Designing a minibinder against a Microbulbifer DUF2383 protein

A phenylalanine marks one end of our site, a helical surface of leucines and acidic residues on a DUF2383 domain-containing protein from Microbulbifer. The binder has 75 residues and three helices.

Target sequence: MSIIRNDTQVALNDLHVALKRSADHYRDAAEFLQDGEVSAFCGRAATERDQLADAVGKAIREHGELPSVPDRDRETGEQLLERLESLFSADQTREVLQKRLEHERQLLATLGEPEMAALDKQYADLKSRCRDSIGEAIQALEQRIG

Starting binder: SNDTPEEKKKKRAEFGALIEKYVKLALYYKRAGDKKRAEKNQKELKKAIREFFLYFYGKASDEQLNMMVRILTRQ

Co-folded model of the target and the binder:
């Protein structure tokens, strides 16, 4: 099998990595936060992002590839410090939600990049599911932050 | 801290390298099934994180440090 990917394969794999990373971050937030309602929201968001990632993974396998995943074992020291600083807060719930909101906005922007237009022909519905999930998360996060 | 920006940048890199080292070692021993060595490296990781937050933020909560170690070393 060729190791050269077409534009659709590149877009699917990048989206898969982003969705798995999103799920991991929500799961970390759910474990870290002591506010039960916000923790439960983050847990549900993590599950939803895993389900979207599974759908993208299925599409990747339909192209004869194995999905790419985030490499948690290769985080640099600076990335680790940034994760630690995001967890360290005097108002932990608000700060964690603000970080999740920032990340959701970045993910929405990523989905709108020209690279992701490669999904429009075969995977428009999947792309729309991702966009809707992100938009709903943005609204829910904004509402909880106030 | 009253350190210069250059000194703070160097200290940050040093803490980053130390924390990275202990995360990787703790994960390595967890995968190997060596609970004692995994726990030893988690304790060193906690110390490094504590010193990082004391140096840059002037405070460190033991409960938060324990949770941070657990999150960073979860398989």
């Amino acid at each position: 099998m060729s190791i050269i990917r077409n534009d659709t394969q590149v877009a699917l794999n990048d989206l898969h990595v982003a969705l798995k990373r999103s799920a991991d971050h929500y799961r970390d937030a759910a474990e870290f936060l002591q506010d039960g309602e916000v923790s439960a929201f983050c847990g549900r968001a993590a599950t939803e992002r895993d389900q979207l990632a599974d759908a993208v993974g299925k599409a990747i396998r339909e192209h004869g590839e194995l999905p790419s995943v985030p490499d948690r074992d290769r985080e640099t020291g600076e990335q680790l410090l940034e994760r630690l600083e995001s967890l360290f807060s005097a108002d932990q719930t608000r700060e964690v939600l603000q970080k999740r909101l920032e990340h959701e906005r970045q993910l929405l922007a990523t989905l709108g990049e020209p690279e992701m237009a490669a999904l429009d022909k075969q995977y428009a519905d999947l792309k729309s599911r991702c966009r809707d999930s992100i938009g709903e998360a943005i609204q829910a996060l904004e509402q909880r932050i106030g | 801290s009253n350190d210069t920006p250059e000194e703070k940048k160097k200290k940050r890199a040093e803490f980053g390298a130390l924390i990275e080292k202990y995360v990787k070692l703790a994960l390595y021993y967890k995968r190997a099934g060596d609970k004692k060595r995994a726990e030893k490296n988690q304790k060193e990781l906690k110390k490094a994180i504590r010193e990082f937050f004391l140096y840059f933020y002037g405070k460190a909560s033991d409960e938060q440090l324990n949770m941070m170690v657990r999150i960073l070393t979860r398989q």

All structures and outcomes here are computed, not measured, and real binding may differ. Each round applies replacements to the baseline, the best design so far, and is compared with it. Replacements always refer to the binder.

Round 1. The binder is changed by Y57W+R70Q, with no net effect on predicted binding. On helix 2, Tyr57 hydrogen-bonds to target Glu85 and rests against Phe88, while tryptophan keeps only the Phe88 contact. That hydrogen bond therefore seems dispensable here. On helix 3, glutamine gives up Arg70's faint contact with target Glu31. The starting design remains the baseline.

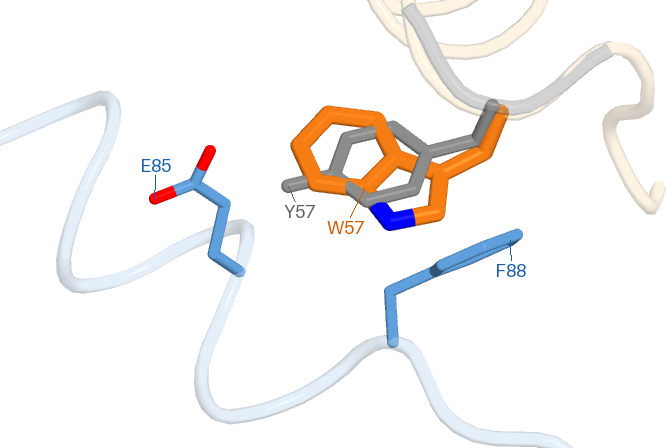
Y57W beside target Glu85 and Phe88, with the old side chain gray, the new one orange and target residues blue. In every panel, a dashed line is a polar contact in that particular model; the discussion ignores those that don't recur across predictions.

Round 2. Once G16A+T73L is made, the modelled interaction is preserved. Gly16, on helix 1, only grazes target Gly77 and Leu81, and alanine's methyl group settles against both. Binder Ile19 and Glu20 lose some leucine contact, which may offset this. Position 73 stays off the target, and the baseline stands.

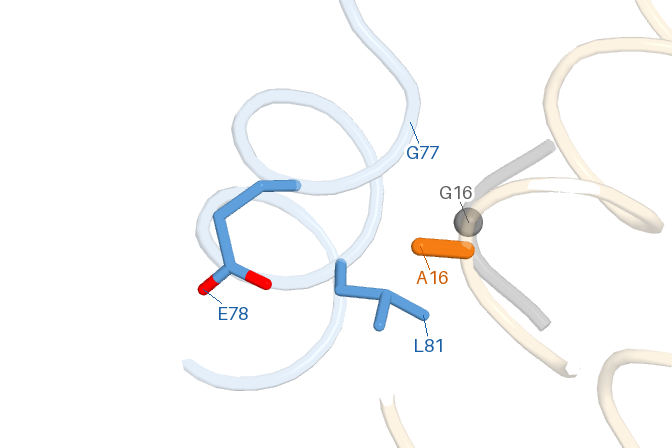
G16A with target Gly77, Glu78 and Leu81.

Round 3. For K24Y+E63Y, predicted affinity is flat. Lys24 brushes target Asp73, whereas tyrosine lies against target Arg74. Tyr63 just reaches target Gln34, where glutamate had no steady partner. These peripheral aromatic contacts appear to add little, and neither replacement is kept.

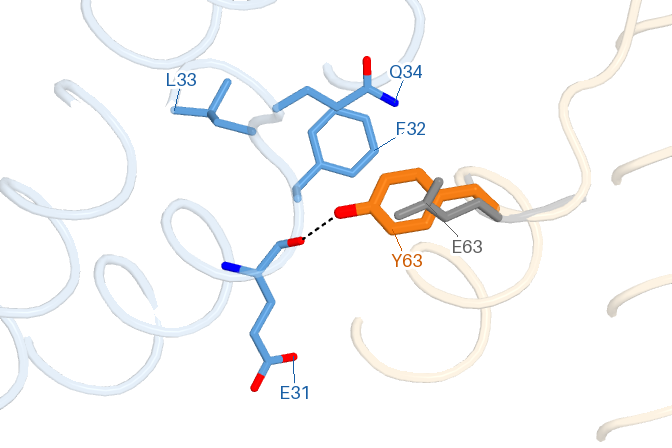
E63Y near target Glu31, Phe32, Leu33 and Gln34, with the old binder laid onto the new pose.

Round 4. With F52I+K59E+M67D+L72Q, predicted binding is impaired. No reliable pose emerges, so we reason from the old contacts. Binder Phe52 covers target Leu81 and Glu85, Lys59 meets Phe88, Met67 meets Phe32, and Leu72 touches Leu80 and Leu84. Polar glutamine seems a poor partner for those leucines, but the replacements cannot be separated. All are dropped.

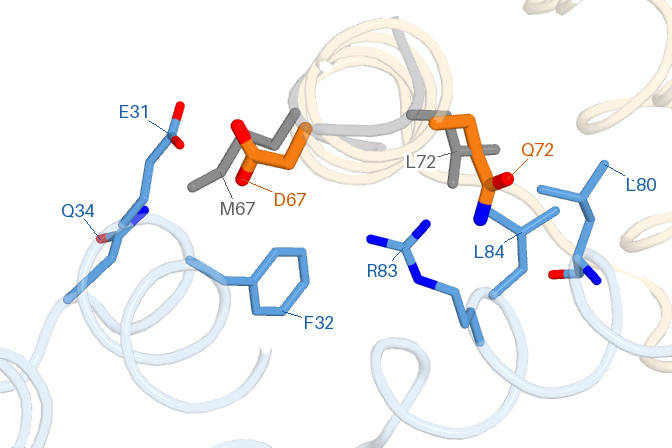
L72Q and M67D near target Phe32, Leu80 and Leu84, with the variant laid onto the earlier pose.

Round 5. Making G16L+A32K+K59S+Q64K undermines the modelled interaction, and the binder's placement becomes uncertain. Leucine may crowd the space beside target Gly77 and Leu81. Serine shortens the loop side chain that reached Phe88, and lysine adds charge where Gln64 met target Phe32. Binder Ala32 had no steady contact. We keep the baseline.

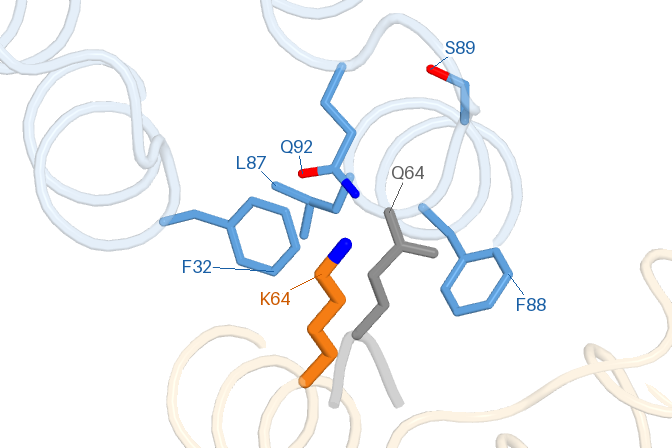
Q64K near target Phe32, Leu87 and Phe88.

Round 6. For M68F+I71P+L72E+R74A, predicted affinity is down, with no dependable pose. Binder Met68 had fitted against target Leu84, Leu87 and Phe88, where a rigid ring may sit less easily. Proline can distort helix 3, glutamate puts charge beside the target's leucines, and alanine cannot form binder Arg74's salt bridges to Asp28 and Glu31. Any could contribute, and none is retained.

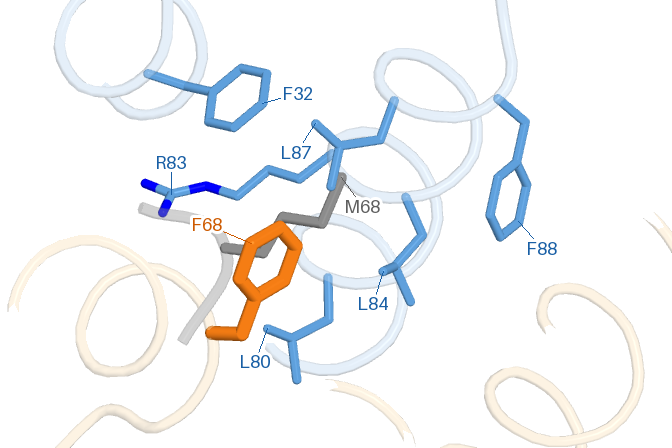
M68F among target Leu84, Leu87 and Phe88.

Round 7. The binder is changed by G16L+V23A, and predicted binding suffers. The complex is again poorly defined. Alanine trims the side chain that touched target Leu80. Leu16 has now appeared in two weaker variants while Ala16 is tolerated, which suggests limited room opposite target Gly77 without proving it. The baseline holds.

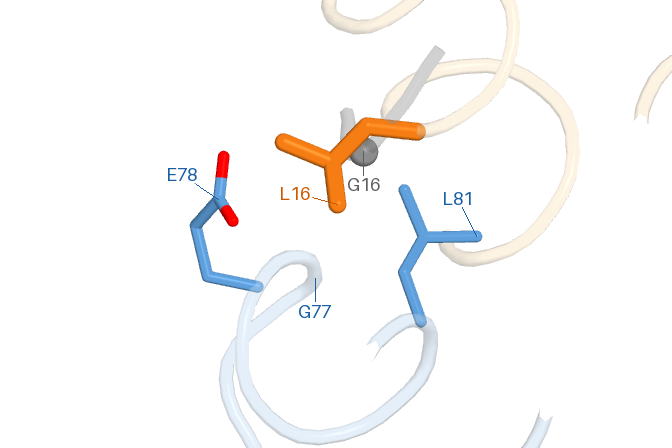
G16L facing target Gly77, Glu78 and Leu81.

Round 8. Once F53P+I71V is made, the modelled interaction weakens and no clear pose remains. Binder Phe53 had spanned target Leu84, Glu85 and Phe88. Proline removes that ring and a backbone hydrogen-bond donor in helix 2, making it the likelier cause. Valine only shortens Ile71, which touched target Asp28 and Phe32. The pair is discarded.

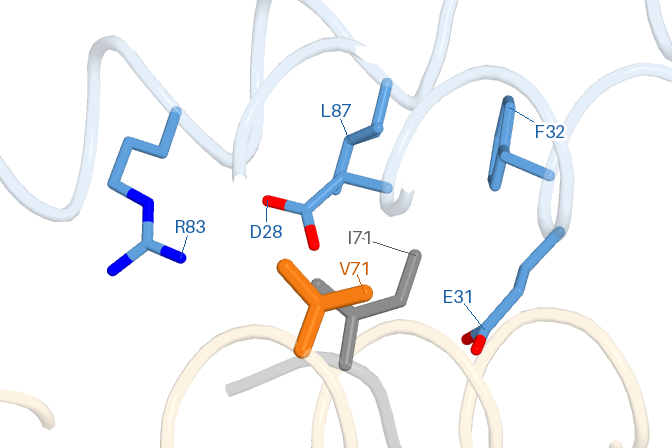
I71V near target Asp28, Phe32 and Leu87.

Round 9. For V23W+R74D, predicted affinity is level. Tryptophan keeps valine's contact with target Leu80, while aspartate loses the salt bridges to target Asp28 and Glu31. The pose shifts: binder Met67 and Ile71 leave target Phe32, and Gln64 reaches Phe88. The patch around Phe32 thus looks optional. The baseline is unchanged.

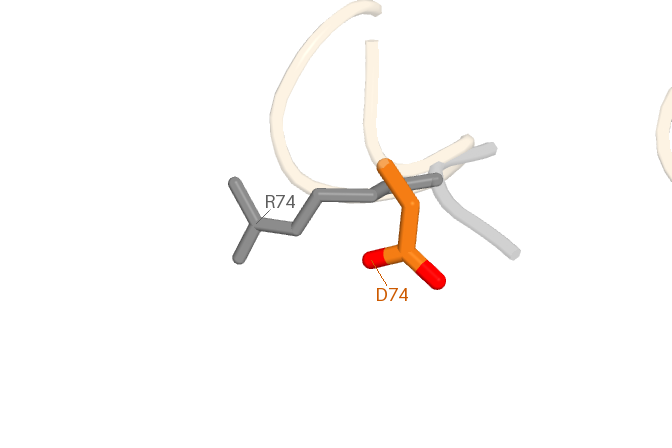
R74D, with the old binder laid onto the new pose and no target residue close enough to draw.

Round 10. The replacements E20D+R31K have no net effect on predicted binding. Binder Glu20 touches target Thr76 and Leu80 and hydrogen-bonds to the Gly77 backbone, but the shorter aspartate keeps only Leu80. Lysine loses Arg31's salt bridge to target Asp73. These polar links seem to contribute little, and the pair is set aside.

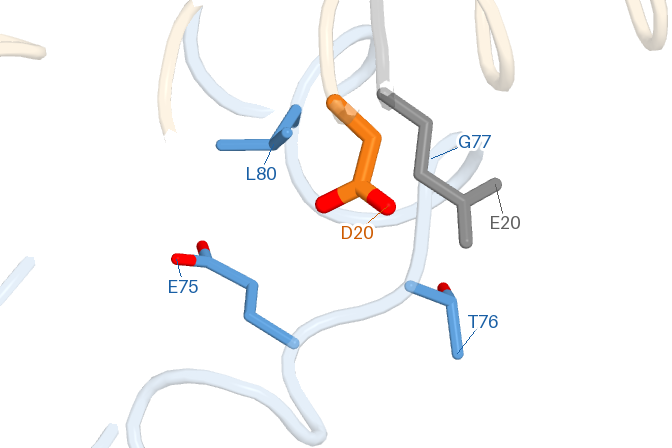
E20D beside target Thr76, Gly77 and Leu80.

Round 11. Once E20W+Y28H+I71V+L72I is made, the modelled interaction is strengthened. Trp20 extends over target Arg72, Asp73 and Leu80, plausibly burying more surface than glutamate did. Val71 meets target Leu87 instead of Asp28 and Phe32, and Ile72 keeps Leu84 but not Leu80. Position 28 has no steady contact either way. The credit cannot be divided, and all four enter the baseline.

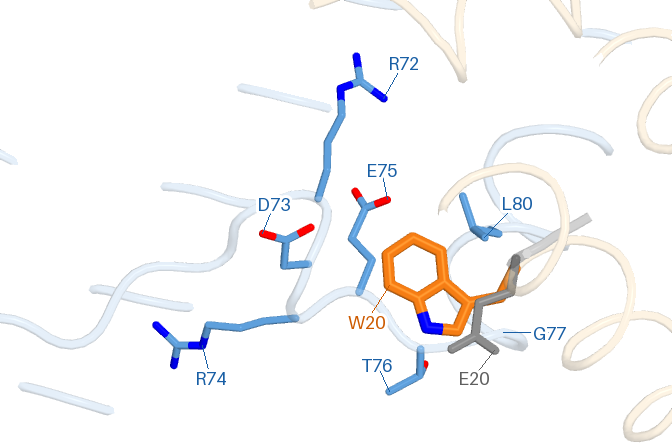
E20W with target Arg72, Asp73, Thr76 and Leu80.

Round 12. For F53V+M67E, predicted affinity is sharply up. Val53 retains only target Phe88, while binder Phe52 gains Leu84 and Lys59 loses Phe88. Glu67 has no steady partner, whereas methionine had touched target Phe32. The contacts do not explain so large a gain. Both replacements are carried forward.

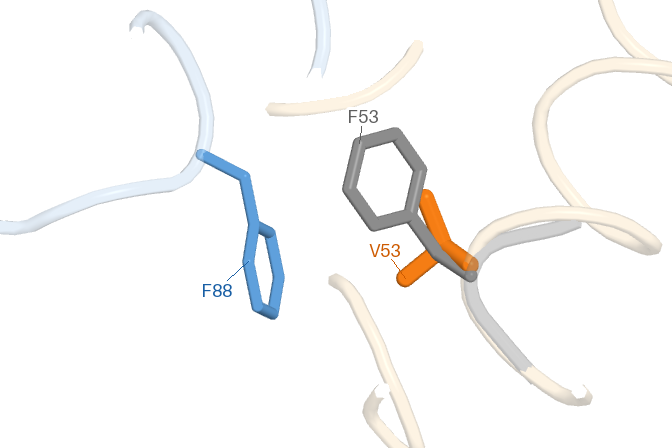
F53V beside target Phe88, with the old binder laid onto the new pose.

Round 13. The binder is changed by G16Y+I49Y+Y57K+Q64Y, and predicted binding is severely impaired. No trustworthy pose is found. Tyrosines may overfill the spaces at Gly16, near target Gly77, and at Ile49, against Leu84. Both Tyr57 and Gln64 had touched target Phe88, so that end is altered too. The baseline stays.

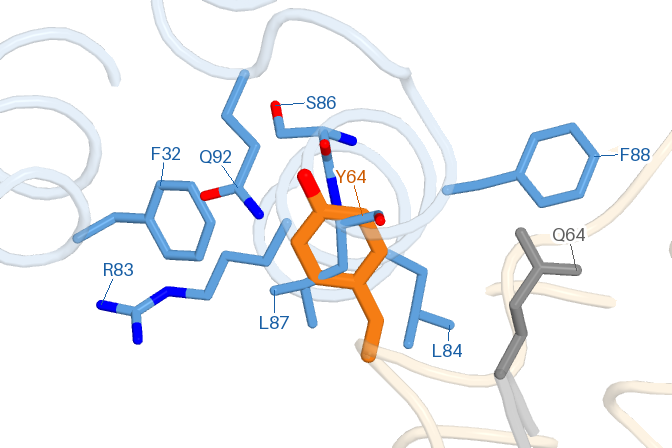
Q64Y near target Leu87 and Phe88, with the variant laid onto the earlier pose.

Round 14. With R12K+V53F, the modelled interaction grows stronger. Lys12 reproduces arginine's contact with target Leu81 and salt bridge to Glu85, and likewise sits near the positive Lys99. Restored Phe53 again spans target Leu84, Glu85 and Phe88. Binder Lys59 regains Phe88 as Phe52 releases Leu84. This hints that Glu67, rather than valine, drove round 12, though neither is tested alone. This variant becomes the baseline.

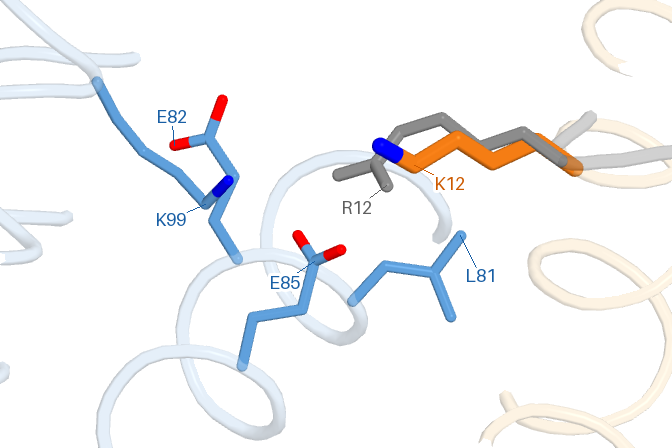
R12K with target Leu81, Glu85 and Lys99.

Round 15. For G16A+Y57R, predicted affinity holds steady. Alanine again fits against target Gly77 and Leu81. Arginine trades tyrosine's hydrogen bond to target Glu85 for a salt bridge and still touches Phe88, so it appears to do much the same job. Neither is adopted.

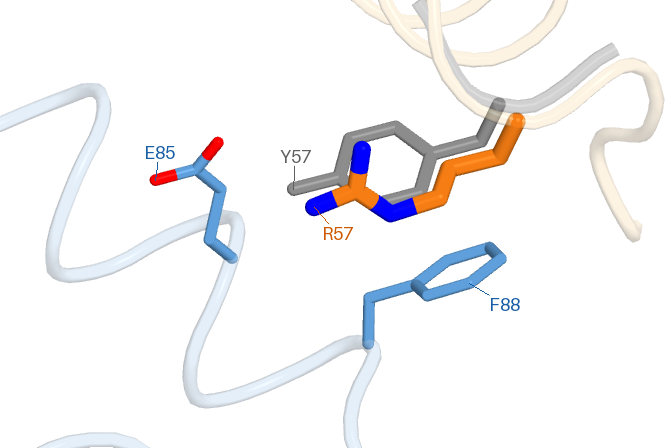
Y57R beside target Glu85 and Phe88.

Round 16. The binder is changed by F15M+K24I, and predicted binding falls steeply. Phe15 and Lys24 only skim target Leu81 and Asp73, respectively, and their successors make no steady contact. Binder Trp20 also loses a hydrogen bond to Asp73. The old residues may help position helix 1, but Tyr24 was tolerated earlier, and these small contact changes leave the size of the drop unexplained. The baseline is retained.

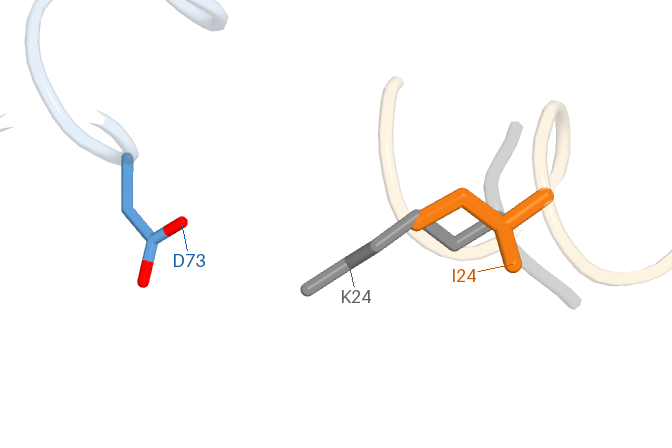
K24I near target Asp73.

The best design is that of round 14, carrying R12K+E20W+Y28H+M67E+I71V+L72I. It has a confidently modelled interface and is predicted to bind far better than the start.

Final binder: SNDTPEEKKKKKAEFGALIWKYVKLALHYKRAGDKKRAEKNQKELKKAIREFFLYFYGKASDEQLNEMVRVITRQ

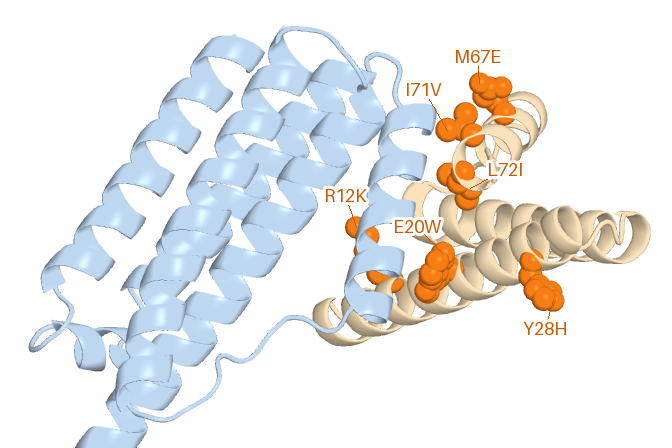
The final complex, with the target pale blue, the binder pale orange and side chains that differ from the start as orange spheres.

What does this target want? The predictions favor nonpolar cover for its Leu80, Leu81, Leu84, Leu87 and Phe88, supplied by binder Ile19, Ile49, Phe52, Phe53, Met68, Val71 and Ile72. They favor a large aromatic at binder position 20, where tryptophan lies on target Thr76 and Leu80 and hydrogen-bonds to Asp73. Target Glu85 pairs with a positive residue at position 12, while position 57 accepts tyrosine, tryptophan or arginine against Phe88. Binder Lys59 and Gln64 also line that ring. Glutamate at position 67 accompanies a large predicted gain, and contact with the target's Asp28, Glu31 and Phe32 appears unnecessary.

The predictions disfavor side chains larger than alanine at binder position 16, polar ones at 72, proline in the interface helices, and replacing Phe15 and Lys24 together. Each warning comes from combined replacements, so the individual causes remain inferences.